User: How does a binder hold a surface where greasy side chains lie among charged ones, so that covering the first risks stranding the second without water or a partner? My target is an Xcc1710-like domain-containing protein from Gammaproteobacteria, and my binder is a 94-residue minibinder.

Target: MKFTLDTVSSVNVIRAYAPGRINVNDRLLHTSFVISAATLIENWTPRRAEDISLESLEVALALEPEILVIGTGAQLQFLDARLSAAIQGRGIGLEVLDTAAACRTYTVLISENRKVAAALLMI

Starting binder: SREERKEEYMEMLREIAERLENGFIDFQLYLKVLREIVREGFIEGPDEEESEEERRRRIRAFKFDMLDAYWEFDPDNREEFIRNLREVYDKYLN

Predicted structure:
């Protein structure tokens, strides 16, 4: 089997994860962010999972994802059931995970060419 | 043979690990090898009494474990990287 190095258009890929820091392509991020294949938004405002709302998720929902992945920080936290229902009621697949698992899920979905956005708490 | 095939994949992955892009293994090259393992090992492999949904879940789990290995890569311990990749391969395909 032979492989060749291809020139690749810039797609936002998580290349490394550790608590408190995440590499997106060539950039090292230390704060919460929203990411999709084409878009990186670094000033995502929620500080804790309980602060996540439809308003704070607007920047992610505006990307019109088929799948929204939410990383709730170092530990899995559950979203308010009304918030979850509102997102799912828009026909969006919702995955709520701790941030490490959310990064894995985002990265695999990107590799499968799925229309995914991830909203990730860094803590 | 299956063992020969596995060692061919490990050799390709070892070669990829020798060429770093900004301190990282080239992700697209890694994905190319990963896709070939999935095609040959899960899709074209022997028939199994596994639903399509069960196969998809197994492929997804394999991909997660391969991604963890990619993220854990230490350029100062490439042999541990290859050992981890063999373990992932064996977990799903042996």
């Amino acid at each position: 089997m032979k492989f060749t190095l291809d020139t690749v258009s810039s797609v936002n890929v998580i290349r490394a994860y550790a608590p408190g820091r995440i590499n997106v392509n060539d950039r090292l991020l230390h704060t919460s962010f929203v990411i999709s294949a084409a878009t990186l938004i670094e000033n995502w405002t929620p500080r804790r999972a309980e602060d996540i709302s439809l308003e704070s998720l607007e920047v992610a929902l505006a990307l019109e994802p088929e799948i929204l992945v939410i990383g709730t920080g170092a530990q899995l936290q559950f979203l308010d059931a009304r918030l979850s229902a509102a997102i799912q009621g828009r026909g969006i697949g919702l995955e709520v995970l701790d941030t490490a698992a959310a990064c894995r899920t985002y990265t695999v979905l990107i590799s499968e060419n799925r229309k995914v956005a991830a909203a990730l708490l860094m803590i | 043979s299956r063992e020969e095939r596995k060692e061919e994949y490990m050799e390709m992955l070892r070669e990829i690990a020798e060429r770093l892009e900004n301190g990282f293994i080239d992700f697209q090259l890694y994905l190319k090898v990963l896709r070939e393992i999935v095609r040959e090992g899960f899709i074209e492999g022997p028939d199994e009494e596994e639903s399509e949904e069960e196969r998809r879940r197994r492929i997804r789990a394999f991909k997660f474990d391969m991604l963890d290995a990619y993220w854990e890569f230490d350029p100062d311990n490439r042999e541990e990287f290859i050992r981890n990749l063999r373990e992932v391969y064996d977990k799903y395909l042996n």

Expert: It has to match shape and charge together. All structures and binding effects here are computed, so they are plausible guesses rather than measurements. Each round's substitutions are made on the running best and judged against it.

User: The first round is E21D+F24W+W71Y. Binder Glu21 pairs with target Arg15, Phe24 contacts target Arg15 and Asn23, and Trp71 covers target Ile14 through Tyr17, Cys103 and Arg104, hydrogen-bonding to Ile14's backbone. Would this be a poorer binder?

Expert: Yes, a far poorer one is predicted, with no reliable pose. All three positions border target Arg15, so resizing them together may spoil that fit.

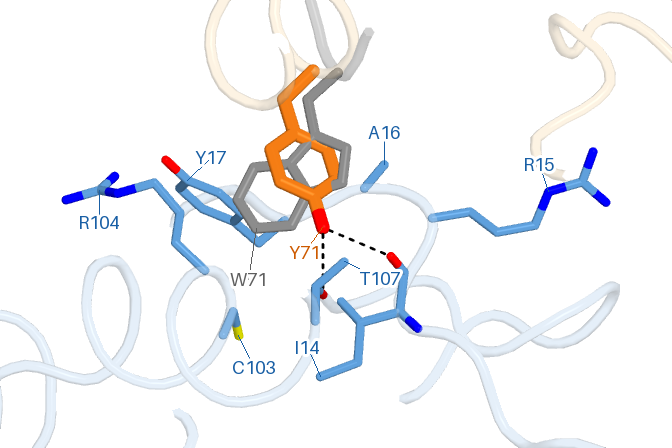
W71Y by target Ile14, Arg15 and Arg104, with the old side chain gray, the new orange and target residues blue. Here and below, any dashes link polar atoms that lie close in one sampled model; a bond that most other predictions lack is treated as absent in the text.

User: Binder Arg19 grazes target Phe3, Gln28 has no steady partner, and Arg60 brushes target Val108 and Leu109. Does R19I+Q28K+R60K reduce affinity?

Expert: Yes, predicted affinity falls. The pose is uncertain, and such faint original contacts don't explain why.

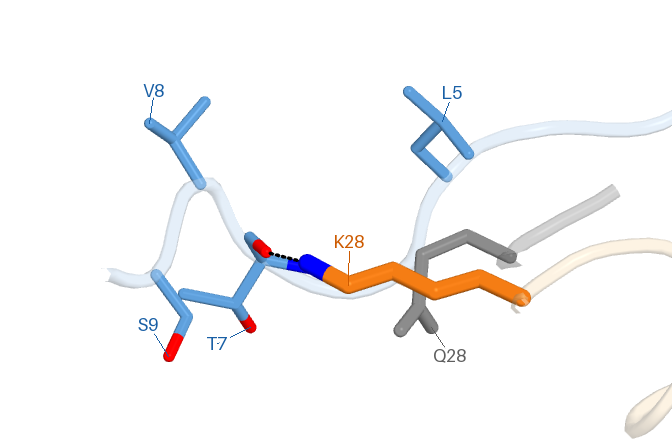
Q28K with target Leu5, Thr7, Val8 and Ser9.

User: F42M+W71F changes an unengaged loop residue and the binder's broadly contacting tryptophan. Would it lose grip?

Expert: Yes, its modelled grip loosens, leaving no dependable placement. Phenylalanine lacks the indole's hydrogen-bond donor, but neither substitution can be singled out.

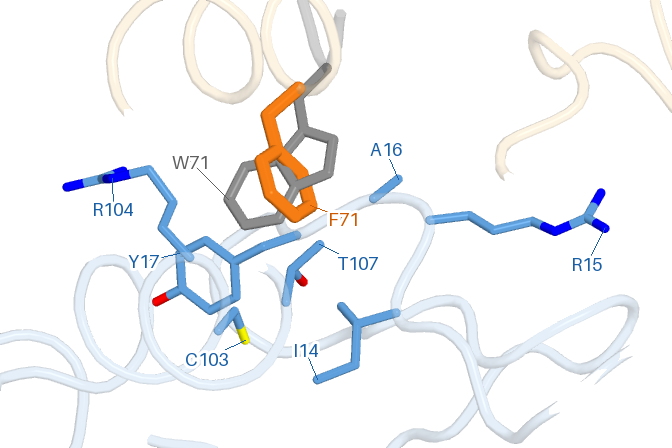
W71F with target Ile14, Tyr17 and Arg104.

User: F24Y+R78I adds a hydroxyl beside target Arg15 and Asn23 and replaces an arginine with no steady target contact. Does it hold on as well?

Expert: No, less well in the prediction. Without a trustworthy pose, the cause stays open.

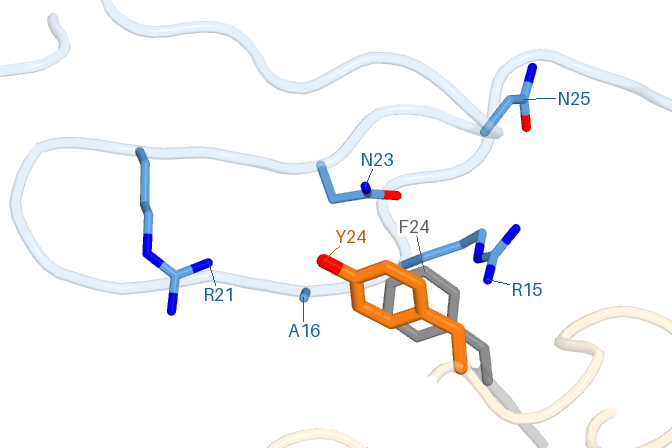
F24Y with target Arg15 and Asn23.

User: Binder Phe64 rests on target Arg104, Thr105 and Val108, while Arg19 skims target Phe3. Suppose R19D+F64Y were present: a poorer binder?

Expert: Yes, predicted to be much poorer, with no convincing pose. Burying a hydroxyl near target Val108 could be costly, as could the charge reversal.

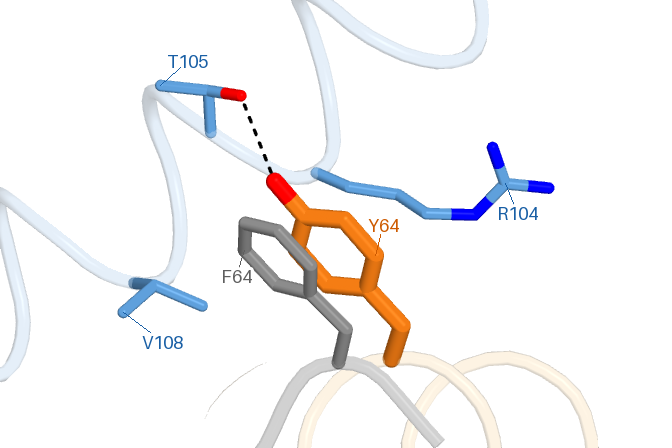
F64Y with target Arg104, Thr105 and Val108.

User: R60K+F64L+D68N alters the binder's third helix along target Arg104 and Val108, where Asp68 forms a salt bridge with that arginine. Does affinity drop?

Expert: Yes, computed affinity drops sharply and the pose is unresolved. Neutral asparagine cannot form the salt bridge, which is one plausible cause.

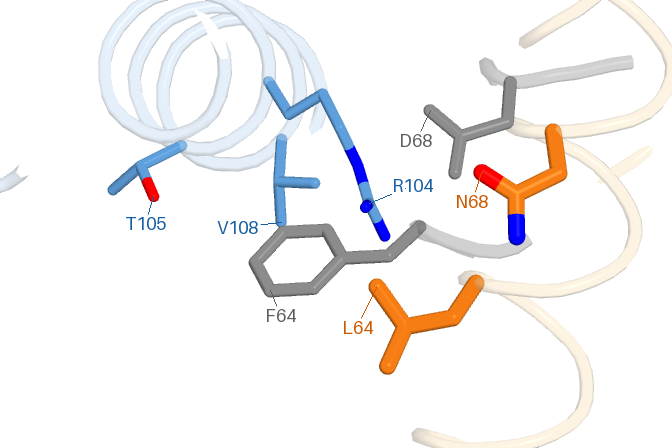
F64L+D68N with target Arg104, Thr105 and Val108.

User: Binder Met12 touches target Met1, Phe24 lies against target Arg15 and Asn23, and Lys32 has no regular partner. Would M12W+F24Y+K32Q lose grip?

Expert: Yes, a looser grip is expected. No clear pose emerges to show why.

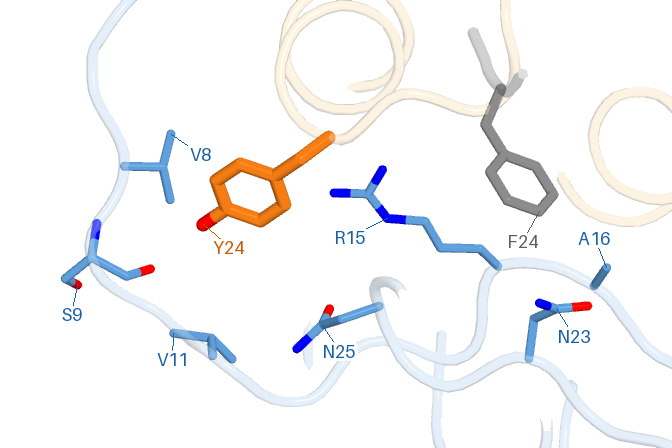
F24Y laid onto the earlier pose, with target Arg15 and Asn23.

User: Binder Glu15 grazes target Phe3, and Asn22 hydrogen-bonds to target Asp26. Does E15R+N22Y hold on as well?

Expert: No, its predicted hold is weaker and its placement doubtful. Tyrosine may be too long to keep asparagine's bond.

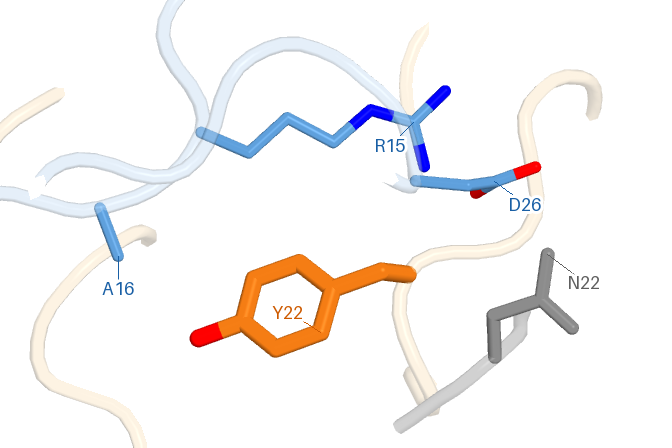
N22Y laid onto the earlier pose, with target Arg15, Ala16 and Asp26.

User: F24Y+L31M+W71F changes both aromatics flanking target Arg15, plus the leucine against target Ser111. Would it be a poorer binder?

Expert: No, it is predicted to be about as good, and the starting design stays. Binder Tyr24 gains a hydrogen bond to target Asn23, and Met31 still meets Ser111. Phe71 loses the backbone bond but keeps much of the packing. Gains and losses may cancel, and both aromatic substitutions appear tolerable in this company.

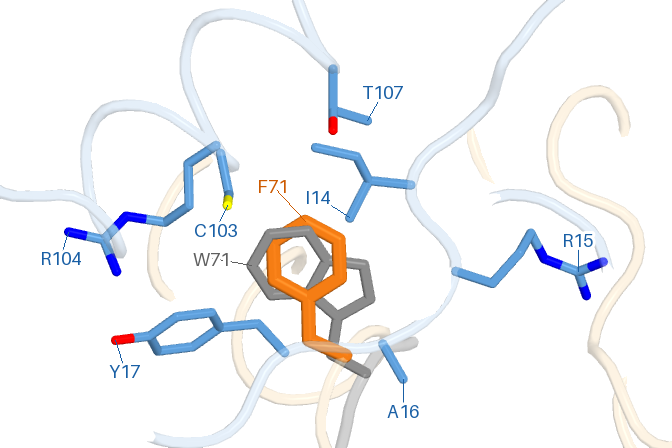
W71F with target Ile14, Tyr17, Arg104 and Thr107.

User: Binder Met12 touches target Met1, Phe27 sits on target Val13 and Thr107, and Arg35 brushes target Ser111. Does M12K+F27V+R35N reduce affinity?

Expert: No, predicted affinity rises greatly, making this the running best. Binder Asn35 hydrogen-bonds to target Ser111's side chain and backbone, while Val27 and now Gln28 contact target Val13. Lys12 has no steady partner, and Trp71 loses its backbone bond. Shorter side chains may let the second helix settle closer, though the credit is shared.

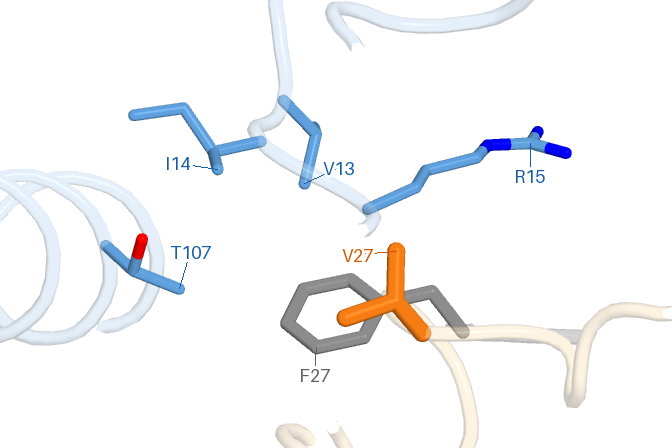
F27V with target Val13 and Thr107.

User: Binder Leu31 meets target Ser111, Glu36 is unengaged, and Trp71 now contacts target Tyr17, Cys103 and Arg104. Would L31M+E36L+W71F lose grip?

Expert: No, its modelled grip tightens, and all three carry forward. Binder Met31 spans target Thr107, Val108 and Ser111, Phe71 contacts target Ile14, Ala16 and Arg104, and Leu36 stays unengaged. Flexible methionine may fit the resettled helix better, and the tryptophan had no hydrogen bond left to lose.

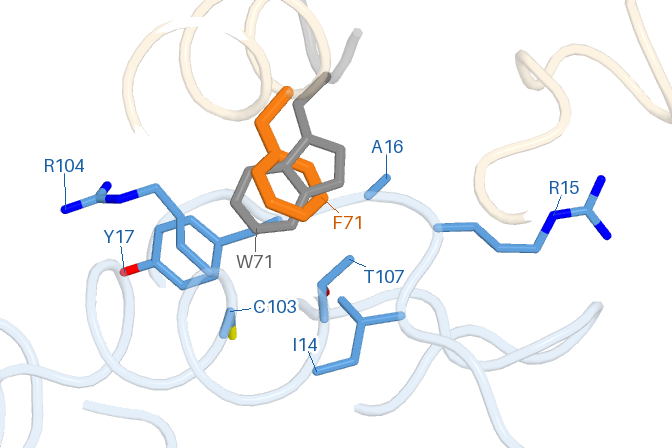
W71F with target Ile14, Ala16 and Arg104.

User: Binder Arg56 has no steady partner, Lys63 lies on target Val108 and pairs with Glu112, and Asp68 pairs with target Arg104. Does R56K+K63L+D68K hold on as well?

Expert: No, less well by prediction. Binder Leu63 keeps the valine contact, but both salt bridges vanish and Lys68 only grazes target Arg104. Lost charge pairing is the likely cost.

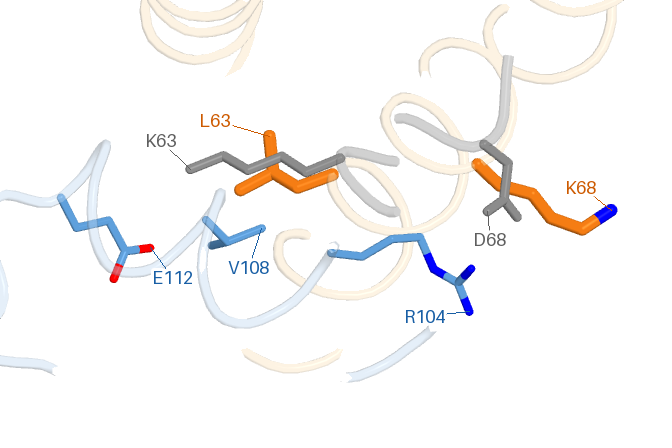
K63L+D68K with target Arg104, Val108 and Glu112.

User: Binder Val27 and Gln28 contact target Val13, and Arg60 now rests on target Val108 and pairs with Glu112. Would V27A+Q28F+R60Q make a poorer binder?

Expert: Yes, a far poorer one is predicted. Binder Phe28 reaches target Val11, Val13, Ile110 and Ser111, but Ala27 nearly loses contact and Gln60 disengages. Hydrogen bonds from binder Asn22 and Tyr70 also disappear. The added bulk apparently cannot repay these losses.

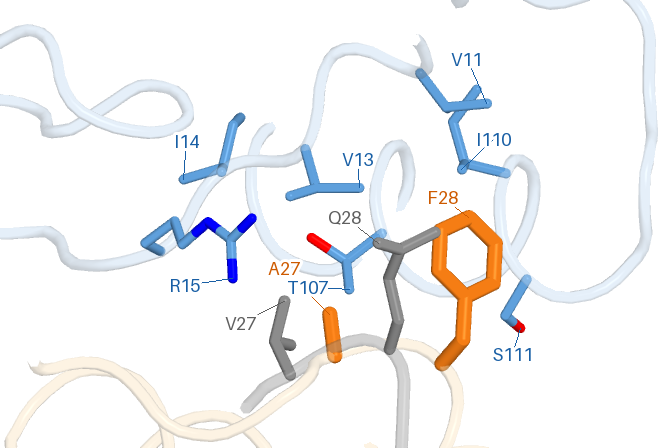
V27A+Q28F with target Val11, Val13, Ile110 and Ser111.

User: Binder Asn35 bonds to target Ser111, Gly41 is unengaged, and Phe64 covers target Arg104, Thr105 and Val108. Does N35K+G41D+F64L reduce affinity?

Expert: No, computed affinity seems steady, so the running best stands. Binder Lys35 and Asp41 find no lasting partner, while Leu64 keeps target Arg104 and Val108. The serine bond may be dispensable, or its loss offset.

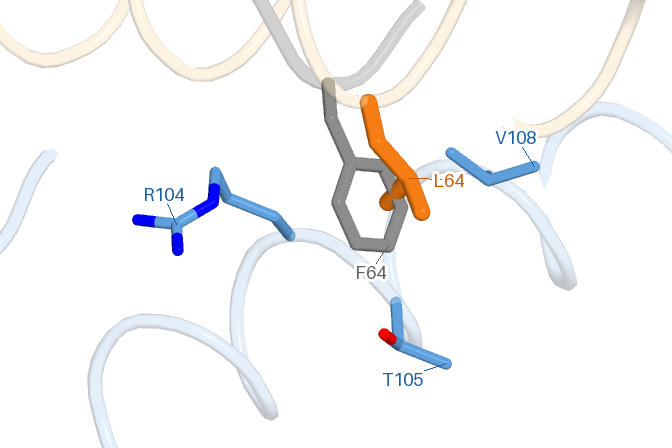
F64L with target Arg104, Thr105 and Val108.

User: K63W+D68K+Y70Q replaces the binder's partners for target Glu112 and Arg104, plus a tyrosine that lies on target Arg15 and bonds to its backbone. Would it lose grip?

Expert: Yes, its predicted grip loosens greatly. The binder shifts, with Trp63 on target Val108 and Ser111 and Gln70 bonding to the backbone of target Ile14 and Arg15. Salt bridges from binder positions 21, 63 and 68 are lost, probably outweighing those gains.

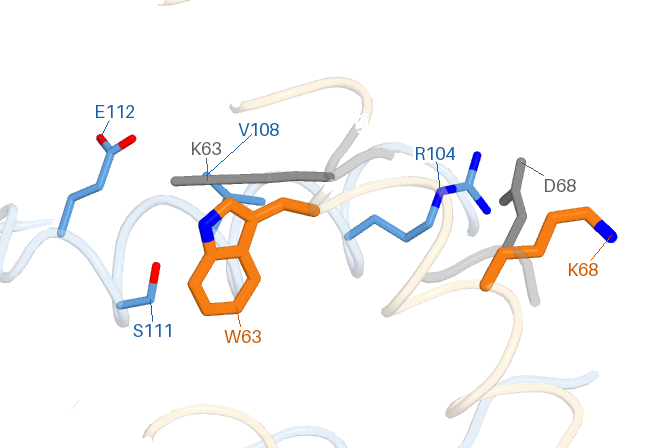
K63W+D68K with target Arg104, Val108, Ser111 and Glu112.

User: Binder Phe64 and Asp68 engage target Arg104, and Tyr70 engages target Arg15. Does F64E+D68Q+Y70D hold on as well?

Expert: No, far less well in the model. The pose moves, and none of the new residues keeps a steady contact. Even near arginines, acids seem unable to replace nonpolar packing.

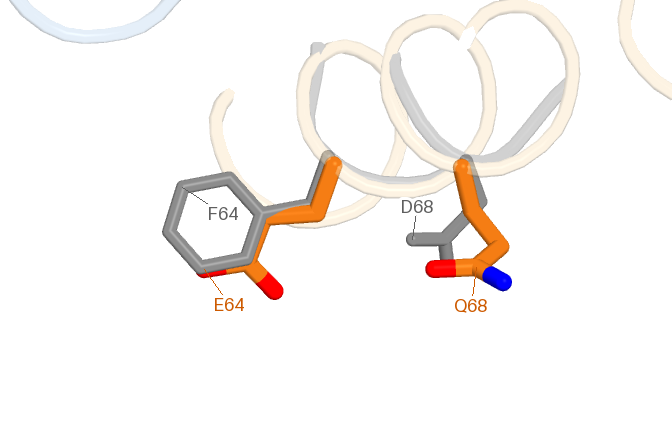
F64E+D68Q with the old binder laid onto the new pose, and no target residue near enough to draw.

User: Binder Phe24 contacts target Arg15, Ala16 and Asn23, and Phe64 contacts target Arg104, Thr105 and Val108. Would F24L+F64L make a poorer binder?

Expert: No, a better one is predicted, and it becomes the running best. Binder Leu24 keeps target Arg15, and Leu64 keeps target Arg104 and Val108. The leucines touch less, so the contacts don't explain the gain, though they may fit more easily.

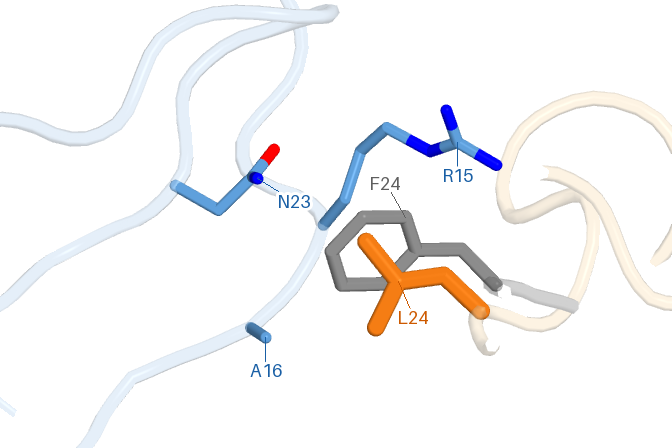
F24L with target Arg15, Ala16 and Asn23.

User: Which design is best overall, and what does this target want?

Expert: The best carries M12K+F24L+F27V+L31M+R35N+E36L+F64L+W71F. It is predicted to bind far better than the start, with a confidently modelled interface.

Final binder: SREERKEEYMEKLREIAERLENGLIDVQLYMKVLNLIVREGFIEGPDEEESEEERRRRIRAFKLDMLDAYFEFDPDNREEFIRNLREVYDKYLN

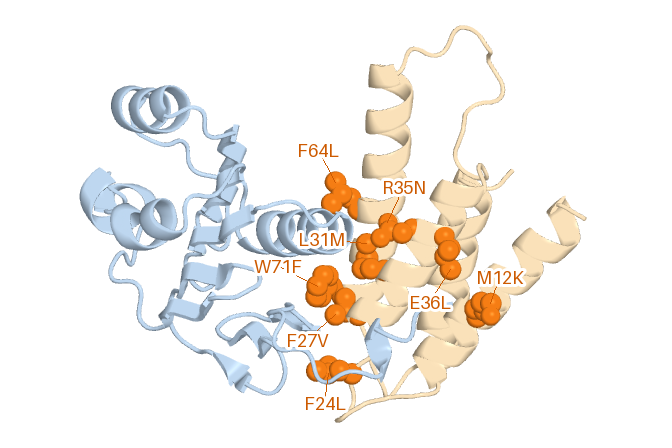
The final complex, with the target pale blue, the binder pale orange and substituted side chains as orange spheres.

The predictions favor moderately sized nonpolar residues at the center: binder Val27 on target Val13, Met31, Leu64 and Leu67 along the target helix from Arg104 to Ser111, Leu24 on target Arg15, and Phe71 against target Ile14 through Tyr17. Binder Tyr70 adds packing and a backbone bond at target Arg15. Asn35 suits target Ser111 but appears replaceable.

Around these, they favor complementary charges: binder Glu21 for target Arg15, Asp68 for target Arg104, and Arg60 and Lys63 for target Glu112. Since substitutions came in groups, individual roles remain inferences. Still, the predictions argue against neutralizing or reversing those charges, putting acids at binder positions 64 and 70, or adding bulky rings at the expense of salt bridges.